# Nanobody substitutions against ribonuclease P protein component 2

The target was ribonuclease P protein component 2 from a Candidatus Bathyarchaeota archaeon.

Target sequence: MPERLRRRYLAIKLETEETFEKRKIINAIWDSIYQLFGEYGASKTGLSMIEHKEEKLLILRCHHKAVDMVRAAIAFITKIEDKPIAMHVIAVSGTIKALRRKITLTKGT

Starting nanobody, numbered sequentially along the chain: QVQLVESGGGLVQVGGSLRLSCVVSGSLGFGGMIGWYRQAPGKRREMVADISRFGRADYAGSVKGRFTISRDNAKKTSYLQMNNVKPEDTGVYYCRLANQNSYWGQGTQVTVSS

Computed backbone of the complex, before any changes:
């Protein structure tokens, strides 16, 4: 299989006292990617959000070569619509199953 | 410096239509969420509709099916098409551009008369 078809999944812990609609969070991440890497860089990410029920956890999928771009974009965000938020990548995996397992182990600490 | 200017407000009869415009000017790019909010006298400001850079729109339940939000990124402009207006649509309509910060316009009055 071509290497450029590989996916990565990122688990993002949201540290905030605010409640955010997840669509606003993903839009903020896209805006950050555009600001840092332009339209060309953004087109190479393959970024999408995976549905997840936990309010303070976001799961993203992207191309394996875009993981560092997504990490940088997330680190750049300190607020969404004037409300403070910190986002931390707590796990990265090649499959959603492995990602969920890593999240469970992290919560046990 | 960013400025948002709303226009197109005025008097409209119940069941009628009105189109609001919001033009964004200044150094900030037109990449954030654009939203329309409204405030009736004695009430708090409420969301009416918003739209992402990619055109994904969301609506308050009270206006769904009657109002349509759109944006023209080349003109840095958002539109709110208000159809089949009702008395409860009366209020000052504000445009908002949001990314990490929020930027607001001065508002445009919409009055729905019987």
């Amino acid at each position: 299989m071509p290497e450029r078809l590989r996916r990565r999944y990122l688990a993002i812990k949201l540290e905030t006292e605010e409640t955010f609609e997840k669509r606003k969070i993903i839009n903020a991440i896209w805006d950050s990617i555009y600001q840092l890497f332009g339209e060309y860089g953004a087109s190479k990410t393959g970024l999408s959000m995976i549905e997840h029920k936990e309010e303070k956890l976001l799961i993203l999928r992207c191309h394996h070569k875009a993981v560092d771009m997504v990490r940088a974009a997330i680190a750049f965000i300190t607020k969404i619509e004037d409300k403070p938020i910190a986002m931390h990548v707590i796990a990265v995996s090649g499959t959603i199953k492995a990602l969920r397992r890593k999240i469970t182990l992290t919560k046990g600490t | 410096q960013v400025q948002l200017v709303e226009s197109g407000g005025g008097l409209v009869q119940v069941g009628g239509s009105l189109r609001l415009s919001c033009v964004v000017s200044g150094s900030l790019g037109f990449g954030g969420m654009i939203g329309w909010y409204r405030q009736a006298p004695g009430k708090r400001r409420e969301m009416v509709a918003d739209i992402s850079r990619f055109g994904r729109a969301d609506y308050a339940g009270s206006v769904k099916g009657r109002f349509t939000i759109s944006r023209d990124n080349a003109k840095k402009t958002s539109y709110l098409q208000m159809n089949n207006v009702k008395p409860e649509d009366t209020g000052v309509y504000y445009c908002r551009l949001a990314n990490q910060n929020s930027y607001w316009g001065q508002g445009t009055q919409v009055t729905v008369s019987s």

All structures and binding effects described here were computed, not measured.

## CDR1, CDR2 and position 102

With leucine in place of Met33 and glutamate in place of Asp58, the nanobody was predicted to bind better than the starting design. Leu33 lay against target Asn27, as methionine had. Glu58 still leaned on target Arg23, but in this model lost both the salt bridge to it and a potentially repulsive approach to target Glu21. Neither substitution could be credited alone, and both entered the running best.

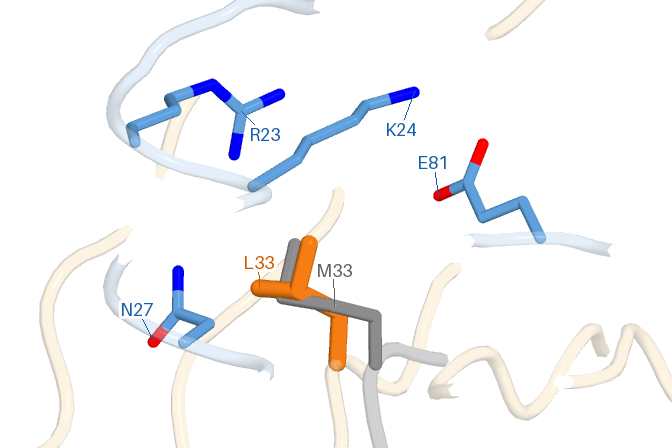
Leucine in place of Met33 near target Arg23, Lys24, Asn27 and Glu81, with the old side chain gray, the new one orange and target residues blue. Here and below, any dashes link polar atoms that lie close in one sampled model; only those that persist from model to model count as bonds in the text.

Modeling suggested that proline in place of Gly31 lowered affinity. Glycine's backbone had hydrogen-bonded to target Asp31, whereas proline only grazed it. Proline is rigid and has no backbone NH, which may have mattered in this version of the binder.

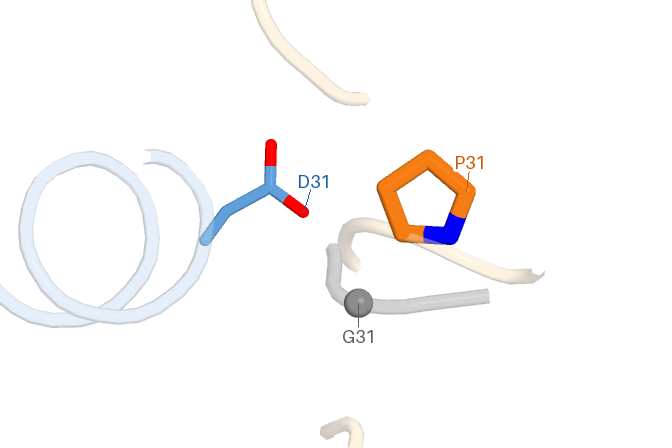
Proline in place of Gly31, with target Asp31.

The candidate with serine in place of Gly32 was predicted to bind about as well as the running best, and was not adopted. Glycine had a backbone hydrogen bond to target Asp31. Serine rested against target Asn27 and Asp31 and hydrogen-bonded to their backbones, without evident benefit.

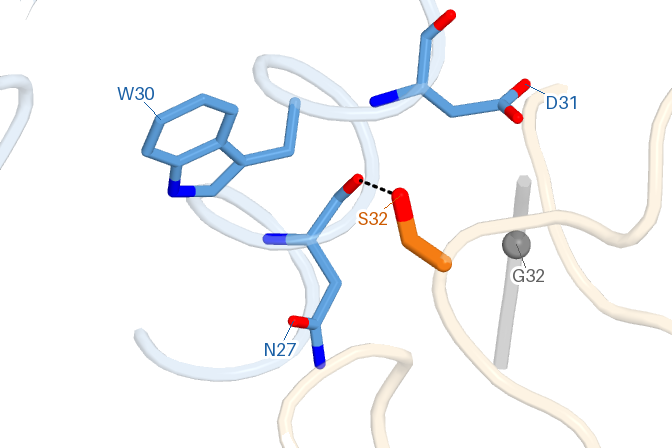
Serine in place of Gly32, with target Asn27, Trp30 and Asp31.

Arginine in place of Gly31, with asparagine in place of Ser102, made predicted affinity fall sharply. The original residues had hydrogen-bonded to target Asp31 and Asp82, respectively. The candidate could not be placed reliably on the target, so the cause remained unclear.

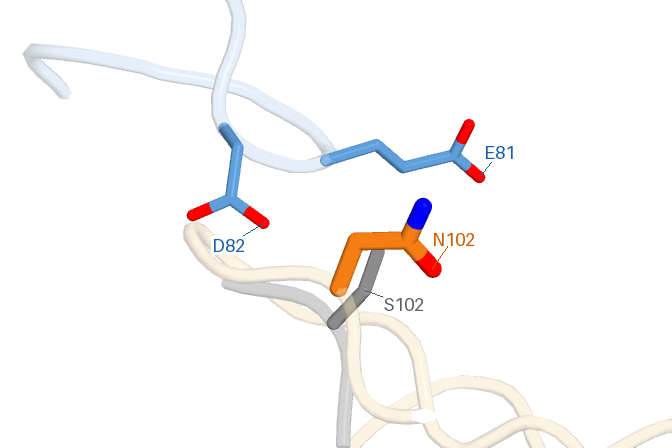
Asparagine in place of Ser102, with target Glu81 and Asp82.

Glycine in place of Ser52 gave a seemingly much weaker binder, with no dependable modelled complex. Serine had only brushed target Asn27, so contacts did not explain the loss. Glycine's flexibility may have unsettled CDR2.

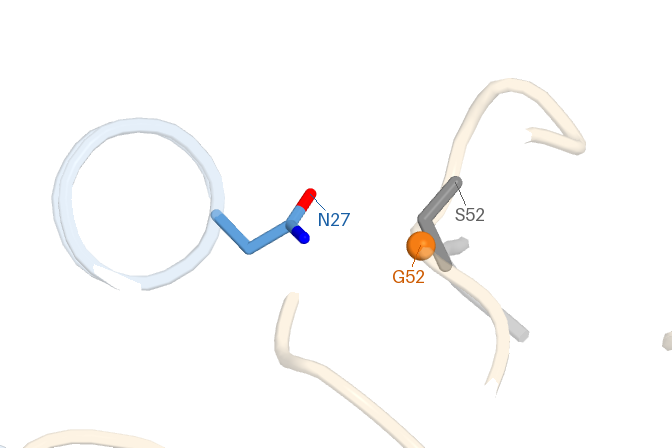
Glycine in place of Ser52, with target Asn27.

Tryptophan in place of Asp50 was predicted to make a far poorer binder. Aspartate had formed a salt bridge with target Arg23, which a bulky, neutral ring cannot supply. No convincing binding arrangement emerged, so the role of crowding was uncertain.

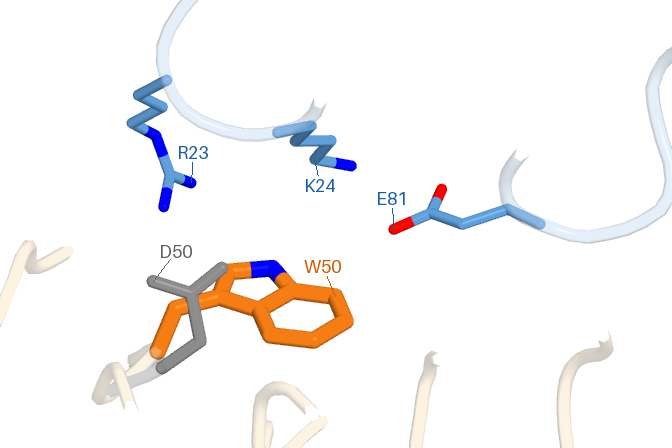
Tryptophan in place of Asp50, laid onto the earlier design's pose, with target Arg23, Lys24 and Glu81.

With valine in place of Ser102, the binder gained modelled affinity, and this candidate became the running best. Valine gave up serine's side-chain hydrogen bond to target Asp82, kept the backbone one, and nestled against target Glu81 and Asp82. Compact packing apparently served better than a hydroxyl, even beside acidic residues.

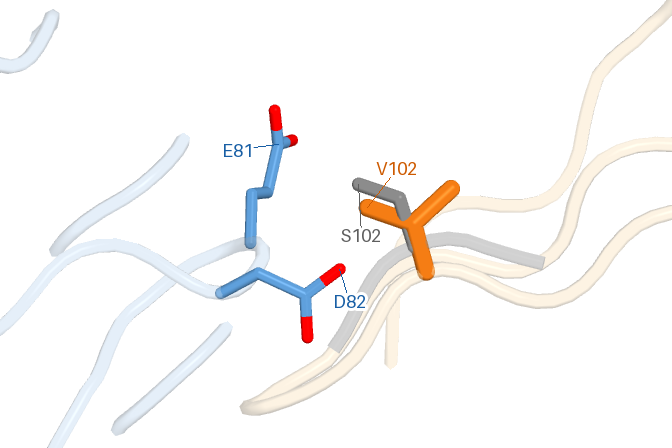
Valine in place of Ser102, with target Glu81 and Asp82.

The candidate with arginine in place of Gly31 and glycine in place of Ser52 was expected to bind far less avidly. Arginine lay against target Asp31, which Gly31 had only skimmed in the running best, but formed no salt bridge. Gly52 kept serine's faint contact with target Asn27 and lost that with Arg23. Since Gly52 alone had fared badly, arginine's share was unclear.

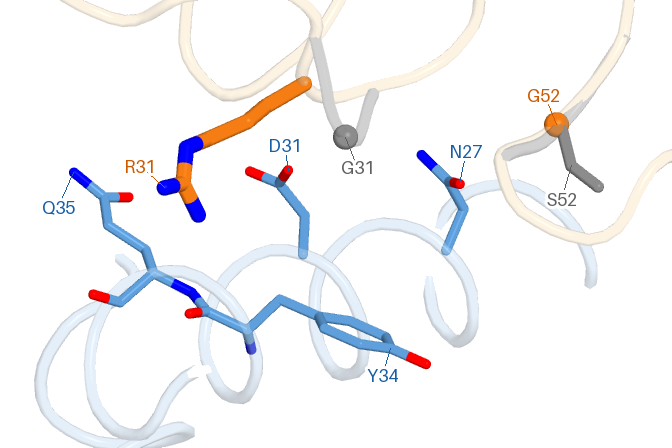
Arginine in place of Gly31 and glycine in place of Ser52, with the old binder laid onto the new pose beside target Asn27, Asp31, Tyr34 and Gln35.

Phenylalanine in place of Arg53, with aspartate in place of Glu58, lowered predicted affinity. Phenylalanine lay against target Tyr34 as arginine had, while Asp58 traded packing for a salt bridge with target Arg23. Losing a positive charge near target Glu39, Arg53's partner in the starting design, may have contributed, but the substitutions were not separated.

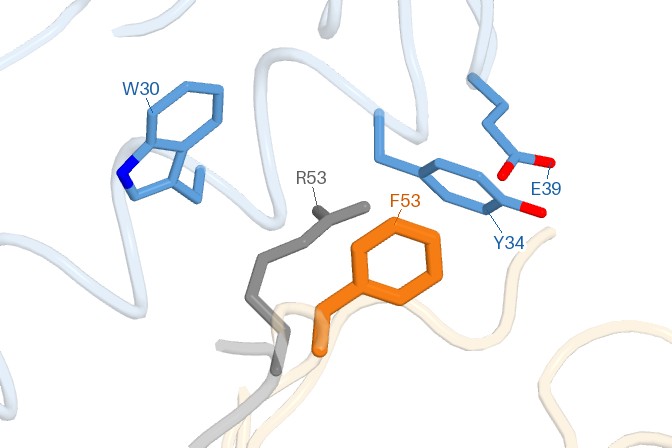
Phenylalanine in place of Arg53, with target Trp30, Tyr34 and Glu39.

## CDR3 and the target loop

Leucine in place of Gln100 gave a seemingly weaker binder in the model. Glutamine had hydrogen-bonded to the backbone of target Phe76, Thr78 and Lys79, and to the Thr78 side chain. Leucine kept the backbone pairing with target Glu81 and Asp82 and the packing on Lys79, but lost contact with Ile77. Its nonpolar side chain could not replace the amide's bonds, which probably explained the decline.

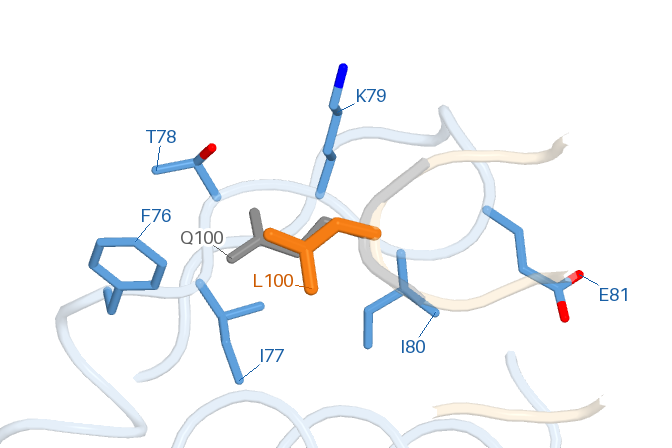
Leucine in place of Gln100, with target Phe76 through Glu81.

Tyrosine in place of Val102 was computed to make a much poorer binder. Valine had fitted against target Glu81 and Asp82, whereas the tyrosine candidate yielded no trustworthy complex. The ring may have been too large for this spot.

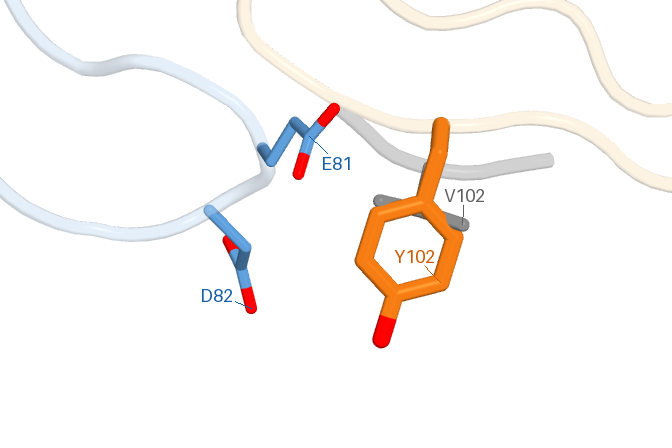
Tyrosine in place of Val102, with target Glu81 and Asp82.

Modeling suggested a large loss of affinity with tyrosine in place of Arg53 and leucine in place of Gln100. Leu100 again lacked glutamine's side-chain hydrogen bonds, and Tyr53 preserved the contact with target Tyr34. The drop exceeded that for Leu100 alone, suggesting a further cost from replacing arginine that the contacts did not reveal.

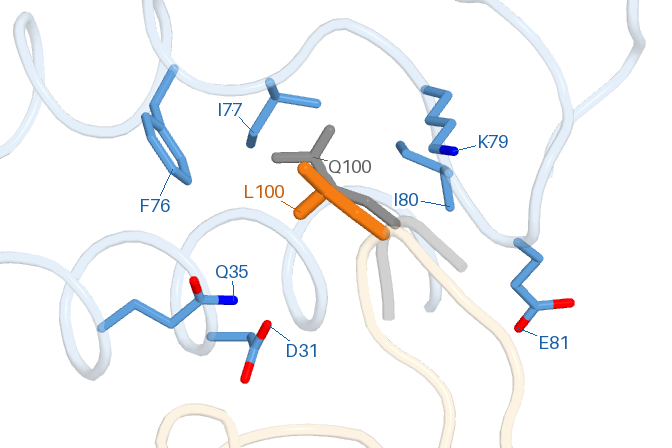
Leucine in place of Gln100, with target Asp31, Gln35, Phe76, Ile77 and Lys79 through Glu81.

The candidate with histidine in place of Ala98 was predicted to bind less avidly. Alanine had simply rested on target Glu81. Histidine packed against and hydrogen-bonded to both Glu81 and the target's Lys24, bonding to the latter's backbone, and binder Gly31 regained its bond to target Asp31. These gains did not explain the outcome, although the larger side chain may have strained the fit.

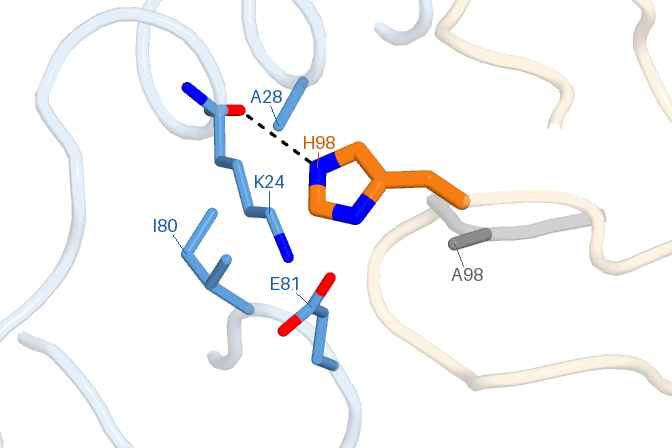
Histidine in place of Ala98, with target Lys24, Ala28, Ile80 and Glu81.

With serine in place of Asn99, predicted affinity rose, and the substitution joined the running best. Serine kept asparagine's packing on target Asp31 and backbone pairing with target Glu81, and added a hydrogen bond to Asp31. Binder Leu33 and Ala98 gained backbone bonds to target Asn27, although binder Gln100 lost its bond to the target Thr78 side chain. The shorter residue may have let the loops settle closer.

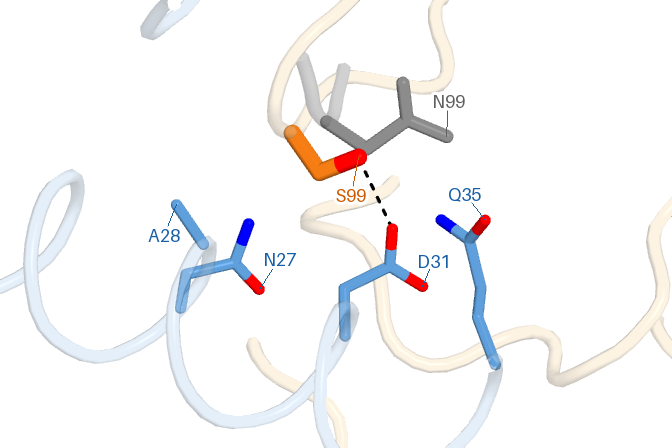
Serine in place of Asn99, with target Asn27, Ala28, Asp31 and Gln35.

Tyrosine in place of Gln100, modelled with the target, gave a seemingly far weaker binder. The ring still lay against target Ile77 and Lys79, but the bonds to the backbone of target Phe76, Thr78 and Lys79 disappeared. Binder Gly32, Leu33 and Arg56 also lost backbone bonds to the target, suggesting a wider disturbance.

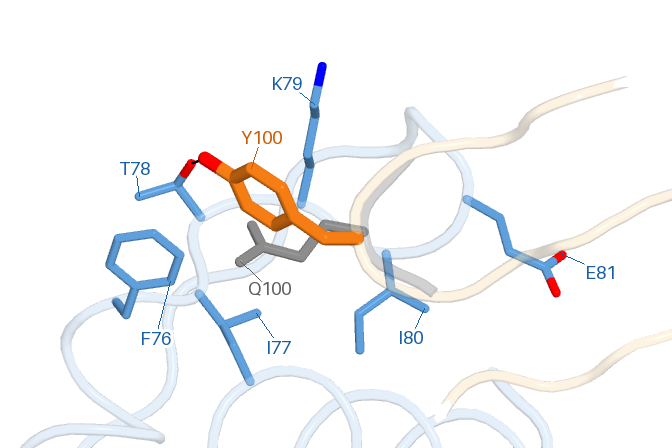
Tyrosine in place of Gln100, with target Phe76 through Glu81.

## Contacts around target Asp31 and Arg23

Proline in place of Gly31, now alongside Ser99 and Val102, was predicted to be on par with the running best and was not kept. The backbone bond to target Asp31 vanished again, as did binder Leu33's bond to target Asn27 and Glu58's salt bridge with target Arg23, present in the running best. Binder Arg53 switched its salt bridge from target Glu39 to Asp31, perhaps compensating. Glycine's bond was apparently not essential here.

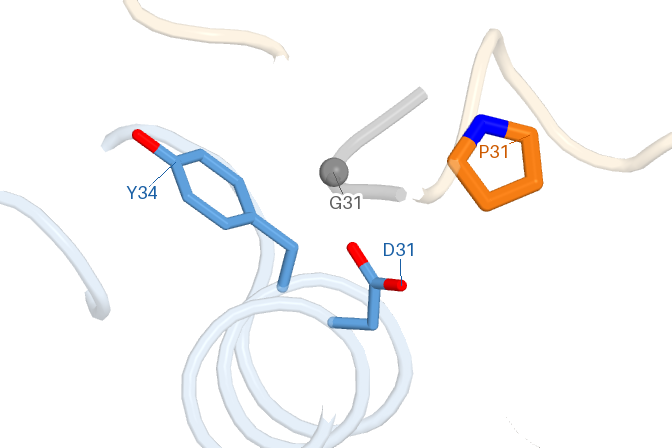
Proline in place of Gly31, with target Asp31 and Tyr34.

Modeling suggested that lysine in place of Gly31, with aspartate in place of Glu58, cost a great deal of affinity. Lysine lost glycine's backbone bond and only grazed target Asp31 and Gln35, while Asp58 kept glutamate's contacts. Binder Arg53 again switched partners, and binder Leu33 and Arg56 lost backbone bonds. Lysine echoed the poor results with Arg31, but neither was tested alone.

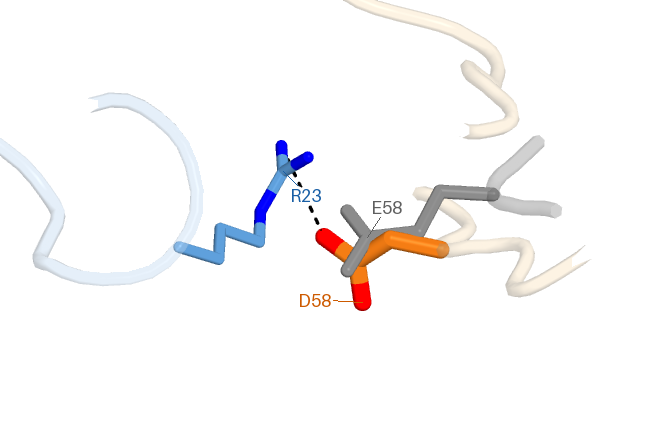
Aspartate in place of Glu58, with target Arg23.

The candidate with asparagine in place of Asp50 was expected to bind far less avidly. The salt bridge with target Arg23 gave way to no lasting contact, and binder Leu33, Arg53 and Arg56 each lost a polar interaction. Because asparagine is nearly the same size as aspartate, the negative charge appeared to be what mattered.

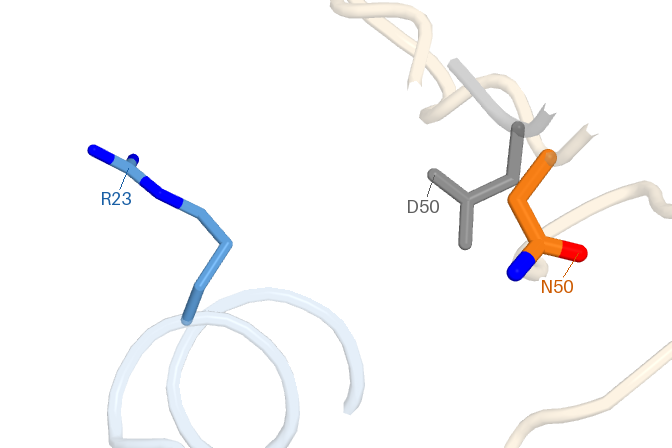
Asparagine in place of Asp50, with target Arg23.

With proline in place of Gly31 and leucine in place of Gln100, predicted affinity fell. Proline pressed against target Asp31 without glycine's hydrogen bond. Leucine contacted target Ala28 and Ile77 but lacked glutamine's side-chain bonds. Since proline alone had made little difference in this background, leucine was the likelier cause.

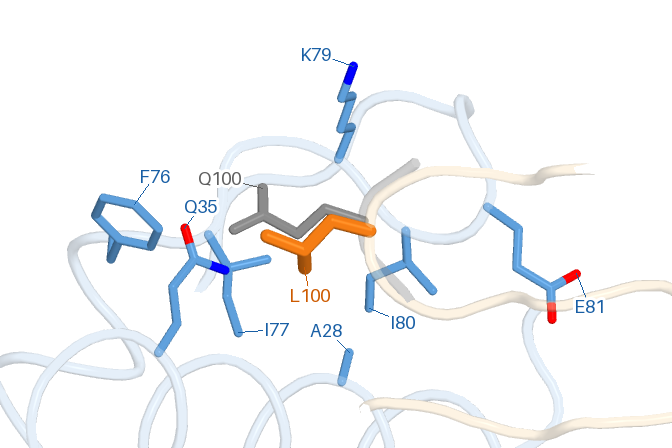
Leucine in place of Gln100, with target Ala28, Gln35, Phe76, Ile77 and Lys79 through Glu81.

## The interface as a whole

The best design carried Leu33, Glu58, Ser99 and Val102. It was predicted to bind far better than the starting nanobody, with moderate confidence in the modelled interface.

Final sequence: QVQLVESGGGLVQVGGSLRLSCVVSGSLGFGGLIGWYRQAPGKRREMVADISRFGRAEYAGSVKGRFTISRDNAKKTSYLQMNNVKPEDTGVYYCRLASQNVYWGQGTQVTVSS

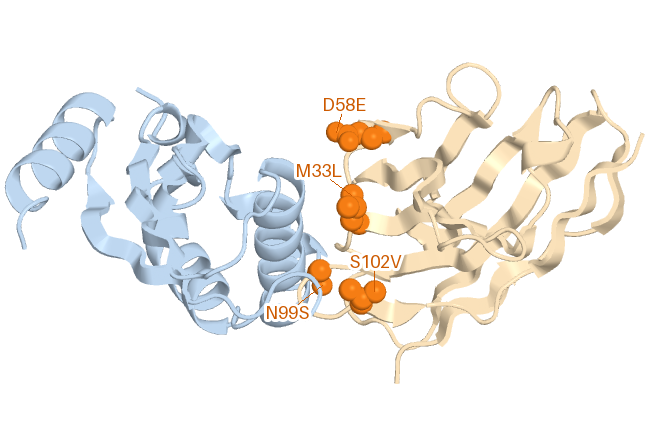
The final complex, with the target pale blue, the binder pale orange and side chains that differ from the start as orange spheres.

The predictions favored two polar anchors on the binder: a negative charge at position 50 facing target Arg23, and glutamine at 100 bonding to the backbone of target Phe76, Thr78 and Lys79. Beside that glutamine, CDR3 paired backbone to backbone with target Glu81 and Asp82 and did best with compact residues: alanine at 98, serine at 99 and valine at 102.

The models also favored keeping binder Ser52 and, less certainly, Arg53 near target Tyr34 and Glu39. Leu33 against target Asn27 and Glu58 against target Arg23 were supported only as a pair. Binder Phe54 rested on target Trp30 but was never varied.

The substitutions to avoid, on these predictions, were neutral residues at binder position 50, glycine at 52, leucine or tyrosine at 100, and rings at 98 or 102. Long basic residues at 31 and aromatics at 53 were also suspect, though tested only in combinations. Extra contacts alone did not reliably improve predicted binding.